Antibody Fv variants against a Henriciella DUF3489 protein

The target is a DUF3489 domain-containing protein from Henriciella.

Target sequence: MIASVTRLKENPMAKVTKTQSKKKPFTKREQLIQLLGREKGVTVNEVSEALDWLPHTVRAALTRVRAGERKLEKLPPADGERCARYRLEKA

Starting Fv, with its heavy chain (HC) and light chain (LC) each numbered sequentially: VH: QVQLQQSGPRLVRPSQTLSLTCAISGDSIWNPLFSWSWIRQSPSRGLEWLGRTRYGSSWRDDYAVSVKSRITVNPDTSRNQFTLQLNSVTPEDTALYYCARLPFFSFLDDSDQDYWGQGTLVTVSS VL: QSALTQPASVSGSPGQSITISCTGTSSYPLNSDFLSWYQQHPDKAPKVLLYEVSKRPSGVSSRFSGSKSGNTASLTISGLQAEDQADYHCSSRVSSKNYVFGGGTKLTVL

Modelled complex:
């Protein structure tokens, strides 16, 4: 059963149907994991922009992800870029 | 896969509010990788991005300068959909309106592909 | 009035190669990181053909290629087929959150 990758918020005005459950907001960790799932990975600055985090906060969060079960890959900068990219290995 | 289904009226009188809805399936409006945009197309102006809403740490909206004073894009998280409201319309707002899921980042890859709704031709006329 | 300039129309015969240009302005110079091409058939929404100047998403034929020289980007369609008859749009992000489009080019396959 897939409503979506989403978490759903109940609408009290709606007639109850077998609608997809509305997903609650992603946690900060879940948001980071989704960004790290991109094929090209993400830079610290891209995460900072996407999540409205300070770069220091991003680096701390990456350290915590690195301690997790999946390997955090550090990729060379894309052509013409200076910053490394980070990606979680595929499960 | 991801699909966007539009709905809303096709005829709006001048000075009224144009309202359209875009229902999302196959993804969540909460997905921070993407923004939820409205684009319109007319013979005189071609494709014109109007604005978007996106959830990052909070809901954030960005609007094109040309419509910023009249536009609102709202998420409806309980129904996994988003809406366009364009106030005080004139015949110049007659166009084919699209909703779209667009990547937020500068770089695209296969997982970042955009998806567009089917389009709604809205005529502004007496 | 488009921020990016495209020819209004181009034409070609089956099997030929054609090129569609997209030119930025001094106010909106082209940036390879944000340059995309869309194909739009009649009564259908635009579909991404190329991103980052020349990169193809999965499922897009290698007959479509892109390049950029100075402030002009080019979409080239080789081995032109009847199904290629469509409108073609270039686009770019011009700020962190805004998009602009070219005026579009109608391709006619003779």
């Amino acid at each position: 059963m897939i409503a979506s990758v989403t978490r759903l918020k109940e609408n009290p005005m709606a007639k109850v149907t077998k609608t997809q459950s509305k997903k609650k907001p992603f946690t900060k960790r879940e948001q980071l994991i989704q960004l790290l799932g991109r094929e090209k990975g993400v830079t610290v600055n891209e995460v900072s922009e996407a999540l409205d985090w300070l770069p220091h906060t991003v680096r701390a969060a990456l350290t915590r992800v690195r301690a997790g079960e999946r390997k955090l890959e550090k990729l060379p900068p894309a052509d013409g870029e200076r910053c490394a990219r980070y990606r979680l290995e595929k499960a | 896969q991801v699909q966007l289904q539009q709905s809303g009226p096709r005829l709006v009188r001048p000075s009224q509010t144009l309202s359209l809805t875009c229902a999302i399936s196959g993804d969540s409006i909460w997905n921070p990788l993407f923004s939820w945009s409205w684009i319109r197309q007319s013979p005189s102006r071609g494709l014109e991005w109007l604005g978007r809403t996106r959830y990052g740490s909070s809901w954030r909206d960005d609007y094109a300068v040309s419509v910023k004073s009249r536009i609102t894009v709202n998420p409806d998280t309980s129904r996994n959909q988003f809406t366009l409201q364009l106030n005080s319309v004139t015949p110049e707002d007659t166009a084919l309106y699209y909703c779209a899921r667009l990547p937020f980042f500068s770089f695209l890859d296969d997982s970042d592909q955009d998806y567009w709704g089917q389009g709604t031709l809205v005529t502004v006329s007496s | 009035q488009s921020a990016l300039t495209q020819p209004a129309s181009v034409s070609g015969s089956p099997g030929q190669s054609i090129t569609i240009s997209c030119t930025g302005t001094s106010s909106y110079p082209l940036n390879s990181d944000f340059l995309s091409w869309y194909q739009q058939h009649p009564d259908k929404a635009p579909k991404v053909l190329l991103y980052e100047v020349s990169k193809r998403p999965s499922g897009v034929s290698s007959r479509f290629s892109g390049s950029k020289s100075g402030n002009t980007a080019s979409l080239t369609i080789s081995g032109l087929q009847a199904e290629d008859q469509a409108d073609y749009h270039c686009s770019s992000r011009v700020s962190s959150k805004n998009y602009v489009f070219g005026g579009g080019t109608k391709l006619t396959v003779l």

Every structure and binding effect described here is a computed prediction, and none is a measurement.

In round 1, what does HC S57Q, a longer polar side chain in CDR-H2, do?

Result: The change is predicted to be harmless, but brings no gain. Serine only grazes target L51 and D52. In a shifted pose, glutamine rests against both and hydrogen-bonds to the L51 backbone. The added contact earns no better rank, so the starting design remains the parent sequence.

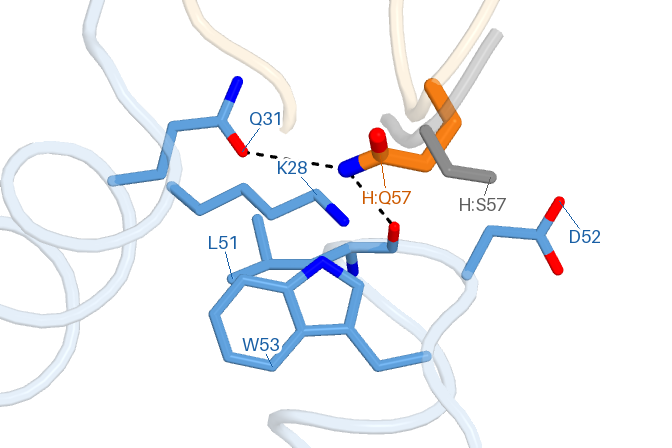
HC S57Q near target Q31, L51 and D52, with the old side chain gray, the new one orange and target residues blue. Dashes in these pictures mark polar contacts in a single prediction; the text follows the consensus of the predictions, so the two can differ.

In round 2, how does HC F105L in CDR-H3 fare?

Result: It ranks better and joins the parent sequence. Phenylalanine lies against target L35, E46 and A50, whereas leucine sits against R38 and E46. The pose moves, and HC F107 gains contact with target A78 and R85. A smaller side chain that is still hydrophobic may let the loop settle more comfortably.

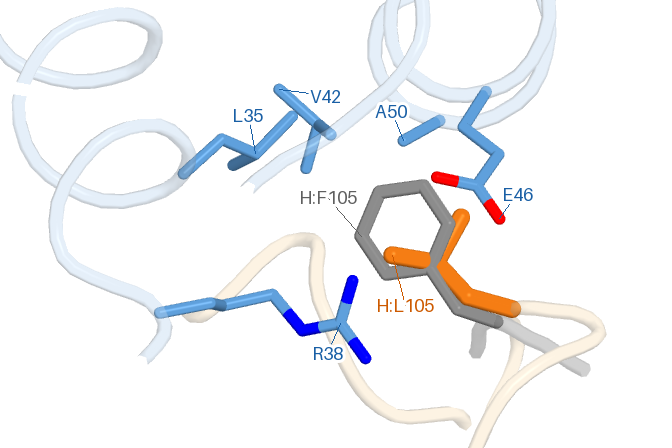
HC F105L among target L35, R38, E46 and A50.

In round 3, what follows from HC W30E in CDR-H1?

Result: A large loss is predicted, and tryptophan stays. Its ring lies against target K24, P25 and F26. The glutamate variant cannot be placed reliably, so its contacts are unknown, but a small charged group is probably a poor substitute for a broad ring beside proline and phenylalanine.

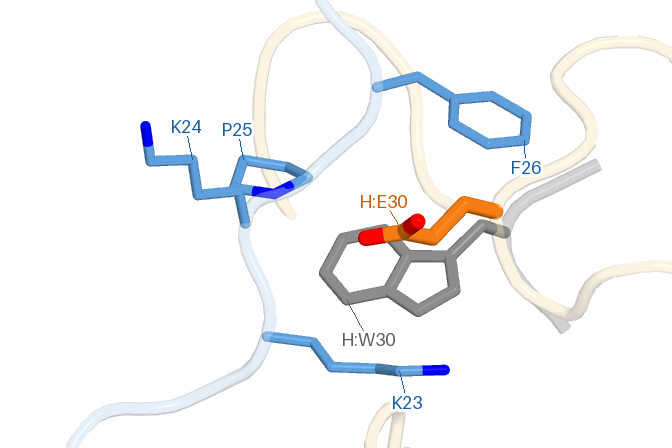
HC W30E with target K24, P25 and F26.

In round 4, what is the effect of HC R54Y in CDR-H2?

Result: The calculation strongly disfavors it, and it is dropped. Arginine touches target A50 and hydrogen-bonds to its backbone. With tyrosine, no dependable pose emerges. A rigid ring may be unable to reproduce the reach and bonding geometry of a flexible arginine.

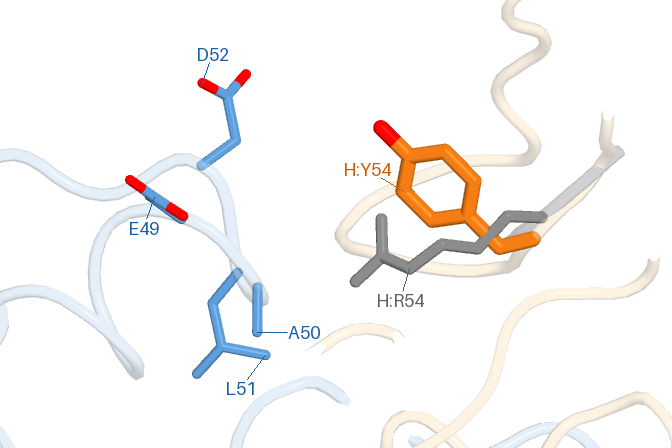
HC R54Y beside target E49, A50, L51 and D52.

In round 5, what happens when HC D112E lengthens an acidic side chain in CDR-H3?

Result: This is a predicted gain and is carried forward. Both acids form a salt bridge with target R38. As the pose adjusts, HC S106 gives up a hydrogen bond to target E46 and gains a backbone hydrogen bond to R38. The extra methylene may preserve the charge pair while allowing the loop a better position.

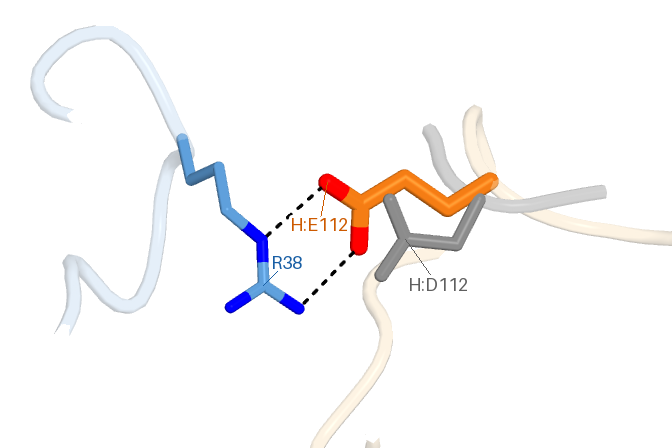
HC D112E and target R38, with the old binder laid onto the new pose.

In round 6, how does HC W59S in CDR-H2 compare with the parent sequence?

Result: It ranks worse and is not kept. Neither residue is in steady contact with the target, yet the pose changes. Hydrogen bonds from HC N31 to target Q34 and from HC G56 to target Q31 disappear, HC P32 trades target L51 for Q31 and Q34, and HC R54 gains a bond to the target E49 backbone. Tryptophan may act indirectly, by supporting the loop's shape.

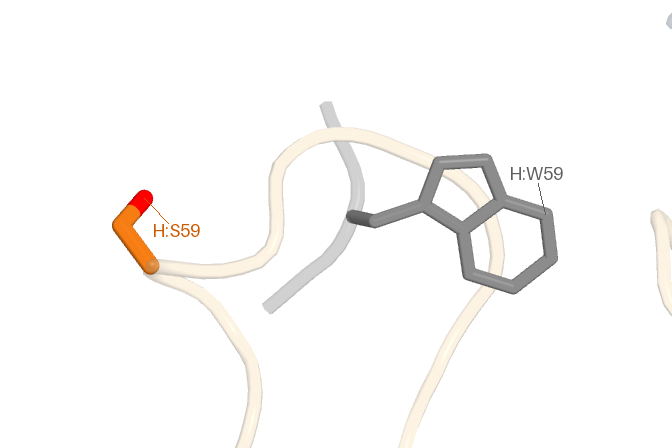
HC W59S, with the old binder laid onto the new pose and no target residue near enough to draw.

In round 7, what does the model make of HC D109H in CDR-H3?

Result: The variant is far less likely to bind, by the model, so aspartate remains. Despite their like charges, aspartate rests against target E39 and hydrogen-bonds to its backbone. Histidine merely brushes target R38. In the altered pose, HC S106 loses its bond to R38, HC F107 trades packing against target A78 for R38, and HC P32 leaves target L51. Aspartate's fit seems to outweigh any repulsion.

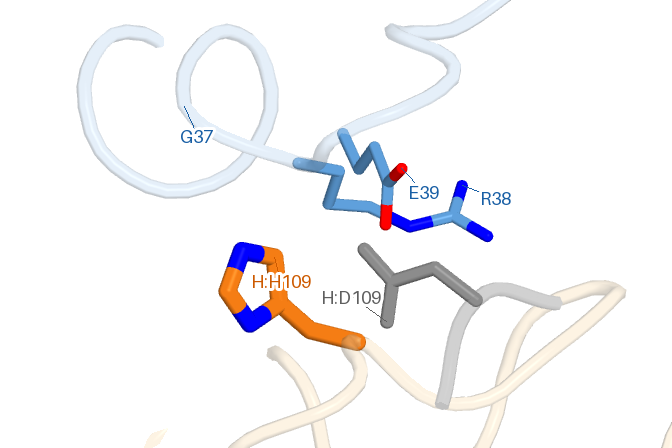
HC D109H next to target G37, R38 and E39.

In round 8, what comes of HC F107K, which swaps a CDR-H3 ring for a positively charged chain?

Result: The change is predicted to be helpful and enters the parent sequence alongside HC F105L/D112E. Lysine keeps the backbone hydrogen bond to target R38 and the contacts with A78 and R85, while exchanging target K40 for E81. The pose shifts, and HC N31 loses its bond to target Q34. A flexible, polar residue may suit this charged patch better than phenylalanine does.

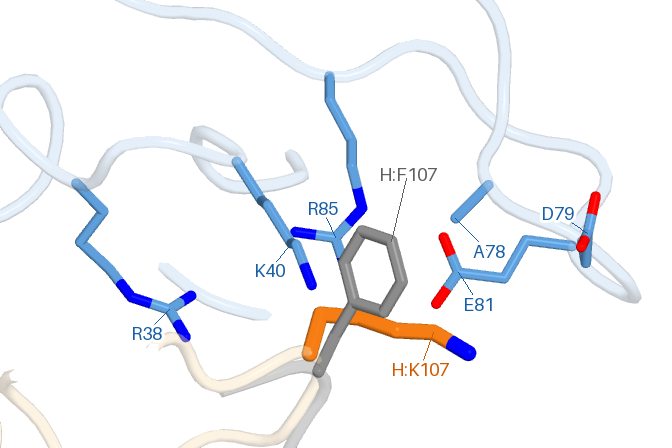
HC F107K among target R38, K40, A78, E81 and R85.

In round 9, how does HC K107H do at the same site?

Result: It ranks about the same, and lysine is retained. In a shifted pose, histidine preserves the backbone bond to target R38 and the contact with R85, but touches K40 in place of A78 and E81. This suggests that contact with E81 is dispensable, and that polarity and moderate bulk matter more.

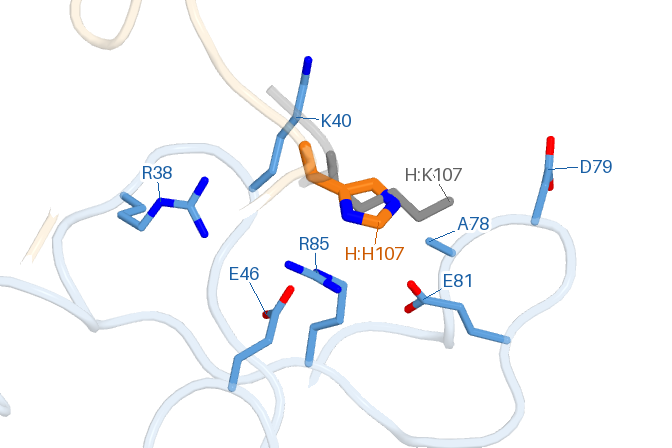
HC K107H with target R38, K40, A78, E81 and R85.

In round 10, what happens when HC L105E adds a negative charge to CDR-H3?

Result: It is predicted to be very harmful, and leucine stays. Leucine nestles against target R38 and E46, while the glutamate variant has no trustworthy placement. Although pairing with R38 might look attractive, an acid here would also approach E46 and might have to shed water at considerable cost.

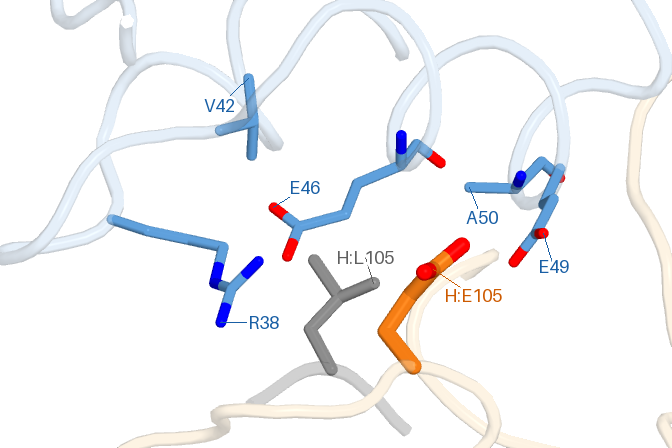
HC L105E near target R38, V42, E46 and E49.

In round 11, what is the outcome of HC G56Y in CDR-H2?

Result: The variant ranks far worse and is set aside. Glycine makes a backbone hydrogen bond to target Q31, whereas tyrosine lies against A50, L51 and D52. The binder moves, separating HC P32 from target L35 and breaking the bond from HC S57 to target D52, though HC S106 regains its bond to target E46. The ring probably makes its contacts by displacing a better arrangement.

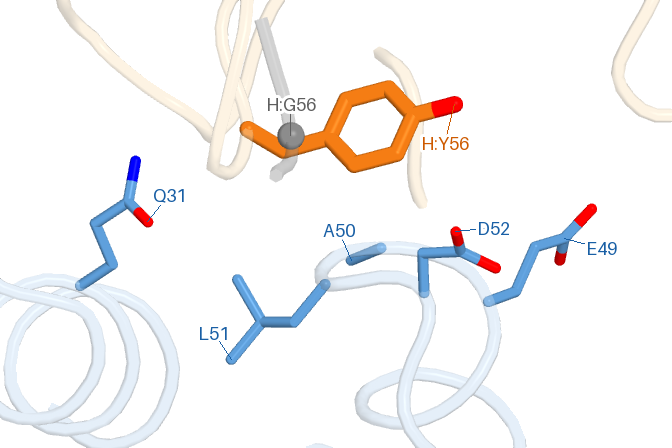
HC G56Y beside target Q31, A50, L51 and D52.

In round 12, what does LC K55Y in CDR-L2 do?

Result: The calculation is essentially indifferent, and the parent sequence stands. Lysine sits near the like charge of target K40, and tyrosine makes no lasting contact with the target. Removing the apparent repulsion gains nothing, perhaps because flexible lysines can keep their charges apart.

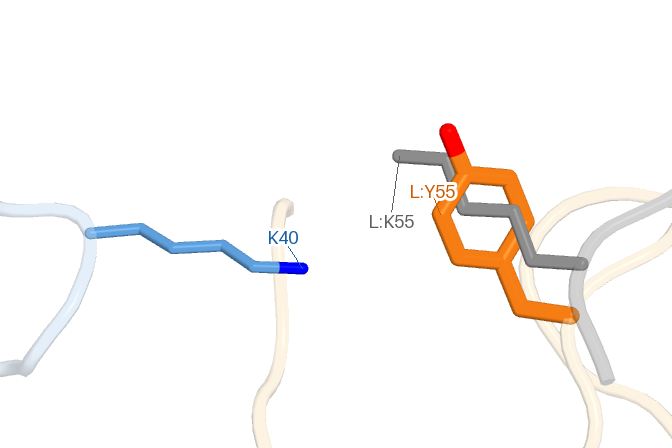
LC K55Y with target K40.

In round 13, how does HC L105K, a positive charge in CDR-H3, fare?

Result: It brings a large predicted loss and is discarded. Leucine's fit against target R38 and E46 gives way to a complex too uncertain to interpret. With both charges disfavored and phenylalanine ranked below leucine, the site appears to prefer a hydrophobic side chain of medium size.

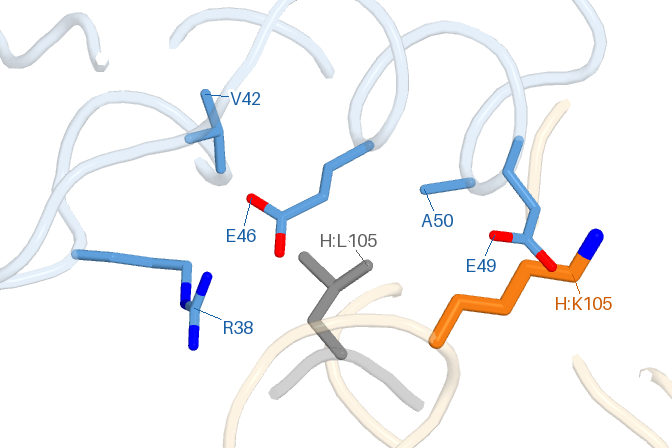
HC L105K near target R38, V42 and E46, with the variant laid onto the earlier design's pose.

In round 14, what follows from HC K107W in CDR-H3?

Result: The change is heavily disfavored by the calculation, so lysine remains. Tryptophan keeps the backbone bond to target R38 and the contacts with A78 and R85, and meets K40 in place of E81. The shifted pose also brings HC W30 against target K23. Phenylalanine had the same partners at position 107, so contacts alone do not explain a loss this large, though bulk may contribute.

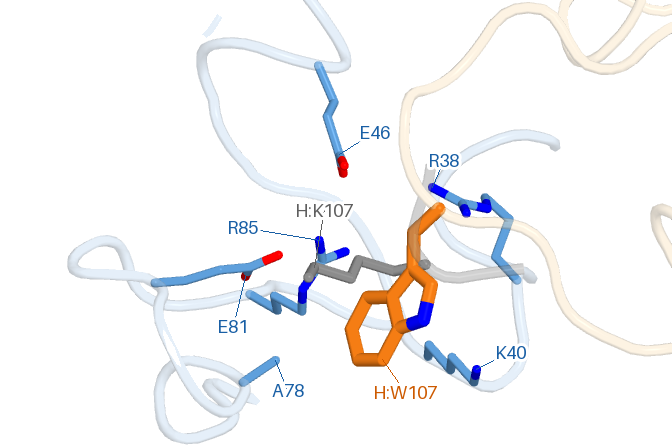
HC K107W among target R38, K40, A78, E81 and R85, with the old binder laid onto the new pose.

In round 15, what is the effect of HC W30M in CDR-H1?

Result: It ranks worse and is not adopted. Tryptophan covers target P25 and F26, while methionine, in a changed pose, reaches only F26. The predicted loss is milder than with glutamate, suggesting that hydrophobic character does part of the job and the ring's breadth does the rest.

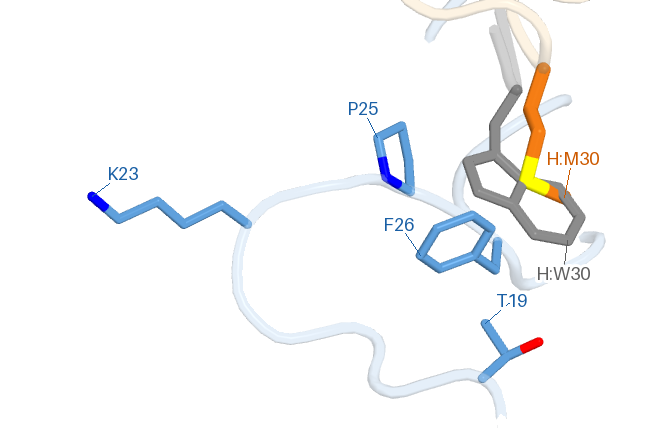
HC W30M next to target K23, P25 and F26.

In round 16, how does LC K55W in CDR-L2 compare?

Result: It is predicted to be harmless but no help, leaving the parent sequence unchanged. Tryptophan removes the like charge near target K40 and only skims that residue. As the binder shifts, HC W30 picks up target K23 and HC P32 loses target L35. Together with the tyrosine variant, this points to a tolerant position at the edge of the interface.

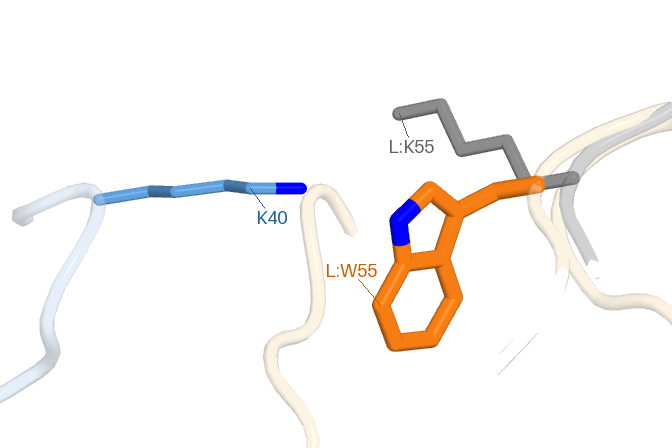
LC K55W with target K40.

In round 17, what does HC W59S do now that the parent sequence carries HC K107?

Result: Binding is again less likely, by the model, and tryptophan is kept. Neither side chain holds a steady contact with the target. The pose moves, HC S28 meets target F26, and HC G56 once more loses its backbone bond to target Q31. That recurring loss supports the inference that HC W59 helps position CDR-H2.

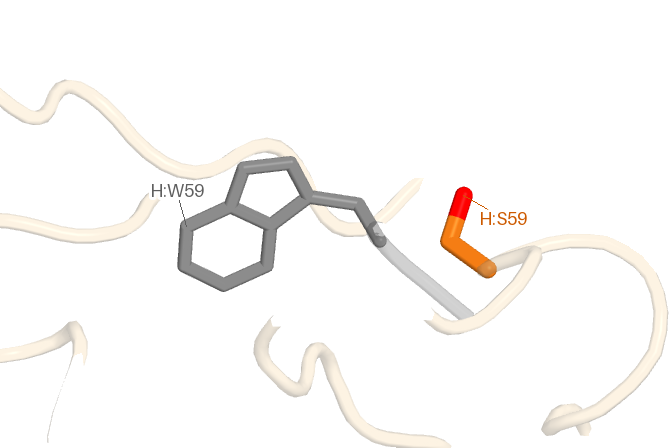
HC W59S, with the old binder laid onto the new pose and no target residue within drawing range.

The best design overall carries HC F105L/F107K/D112E, all in CDR-H3. It ranks far better than the start, and its interface is predicted with confidence.

Final sequence: VH: QVQLQQSGPRLVRPSQTLSLTCAISGDSIWNPLFSWSWIRQSPSRGLEWLGRTRYGSSWRDDYAVSVKSRITVNPDTSRNQFTLQLNSVTPEDTALYYCARLPFLSKLDDSEQDYWGQGTLVTVSS VL: QSALTQPASVSGSPGQSITISCTGTSSYPLNSDFLSWYQQHPDKAPKVLLYEVSKRPSGVSSRFSGSKSGNTASLTISGLQAEDQADYHCSSRVSSKNYVFGGGTKLTVL

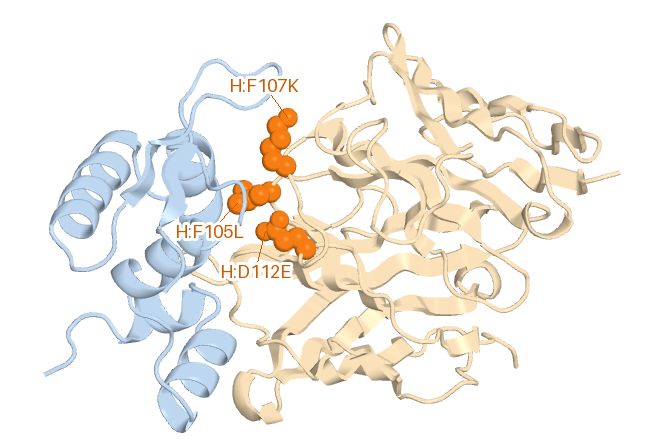
The whole final complex, with the target pale blue, the binder pale orange and the side chains of HC F105L/F107K/D112E as orange spheres.

What does this target want from a binder?

The predictions favor a CDR-H3 fitted around target R38, with a salt bridge from HC E112 and backbone hydrogen bonds from HC S106 and K107, while HC L108 makes a backbone bond to nearby target K40. They prefer glutamate to aspartate at HC 112, a medium hydrophobic residue such as leucine at HC 105, lysine or histidine at HC 107, and aspartate over histidine at HC 109.

Outside that loop, they favor the broad ring of HC W30 against target P25 and F26, arginine at HC 54 for the target A50 backbone, glycine at HC 56 beside target Q31, and tryptophan at HC 59, probably as a support. The modelled interface also includes HC P32 and L33 against target L35 and a salt bridge from HC R60 to target D52, though no round changes these residues.

The predictions argue against either charge at HC 105, tryptophan at HC 107, tyrosine at HC 54 or 56, and a smaller or acidic residue at HC 30. They show little to gain from extra contact at HC 57 or from removing the like charge at LC 55.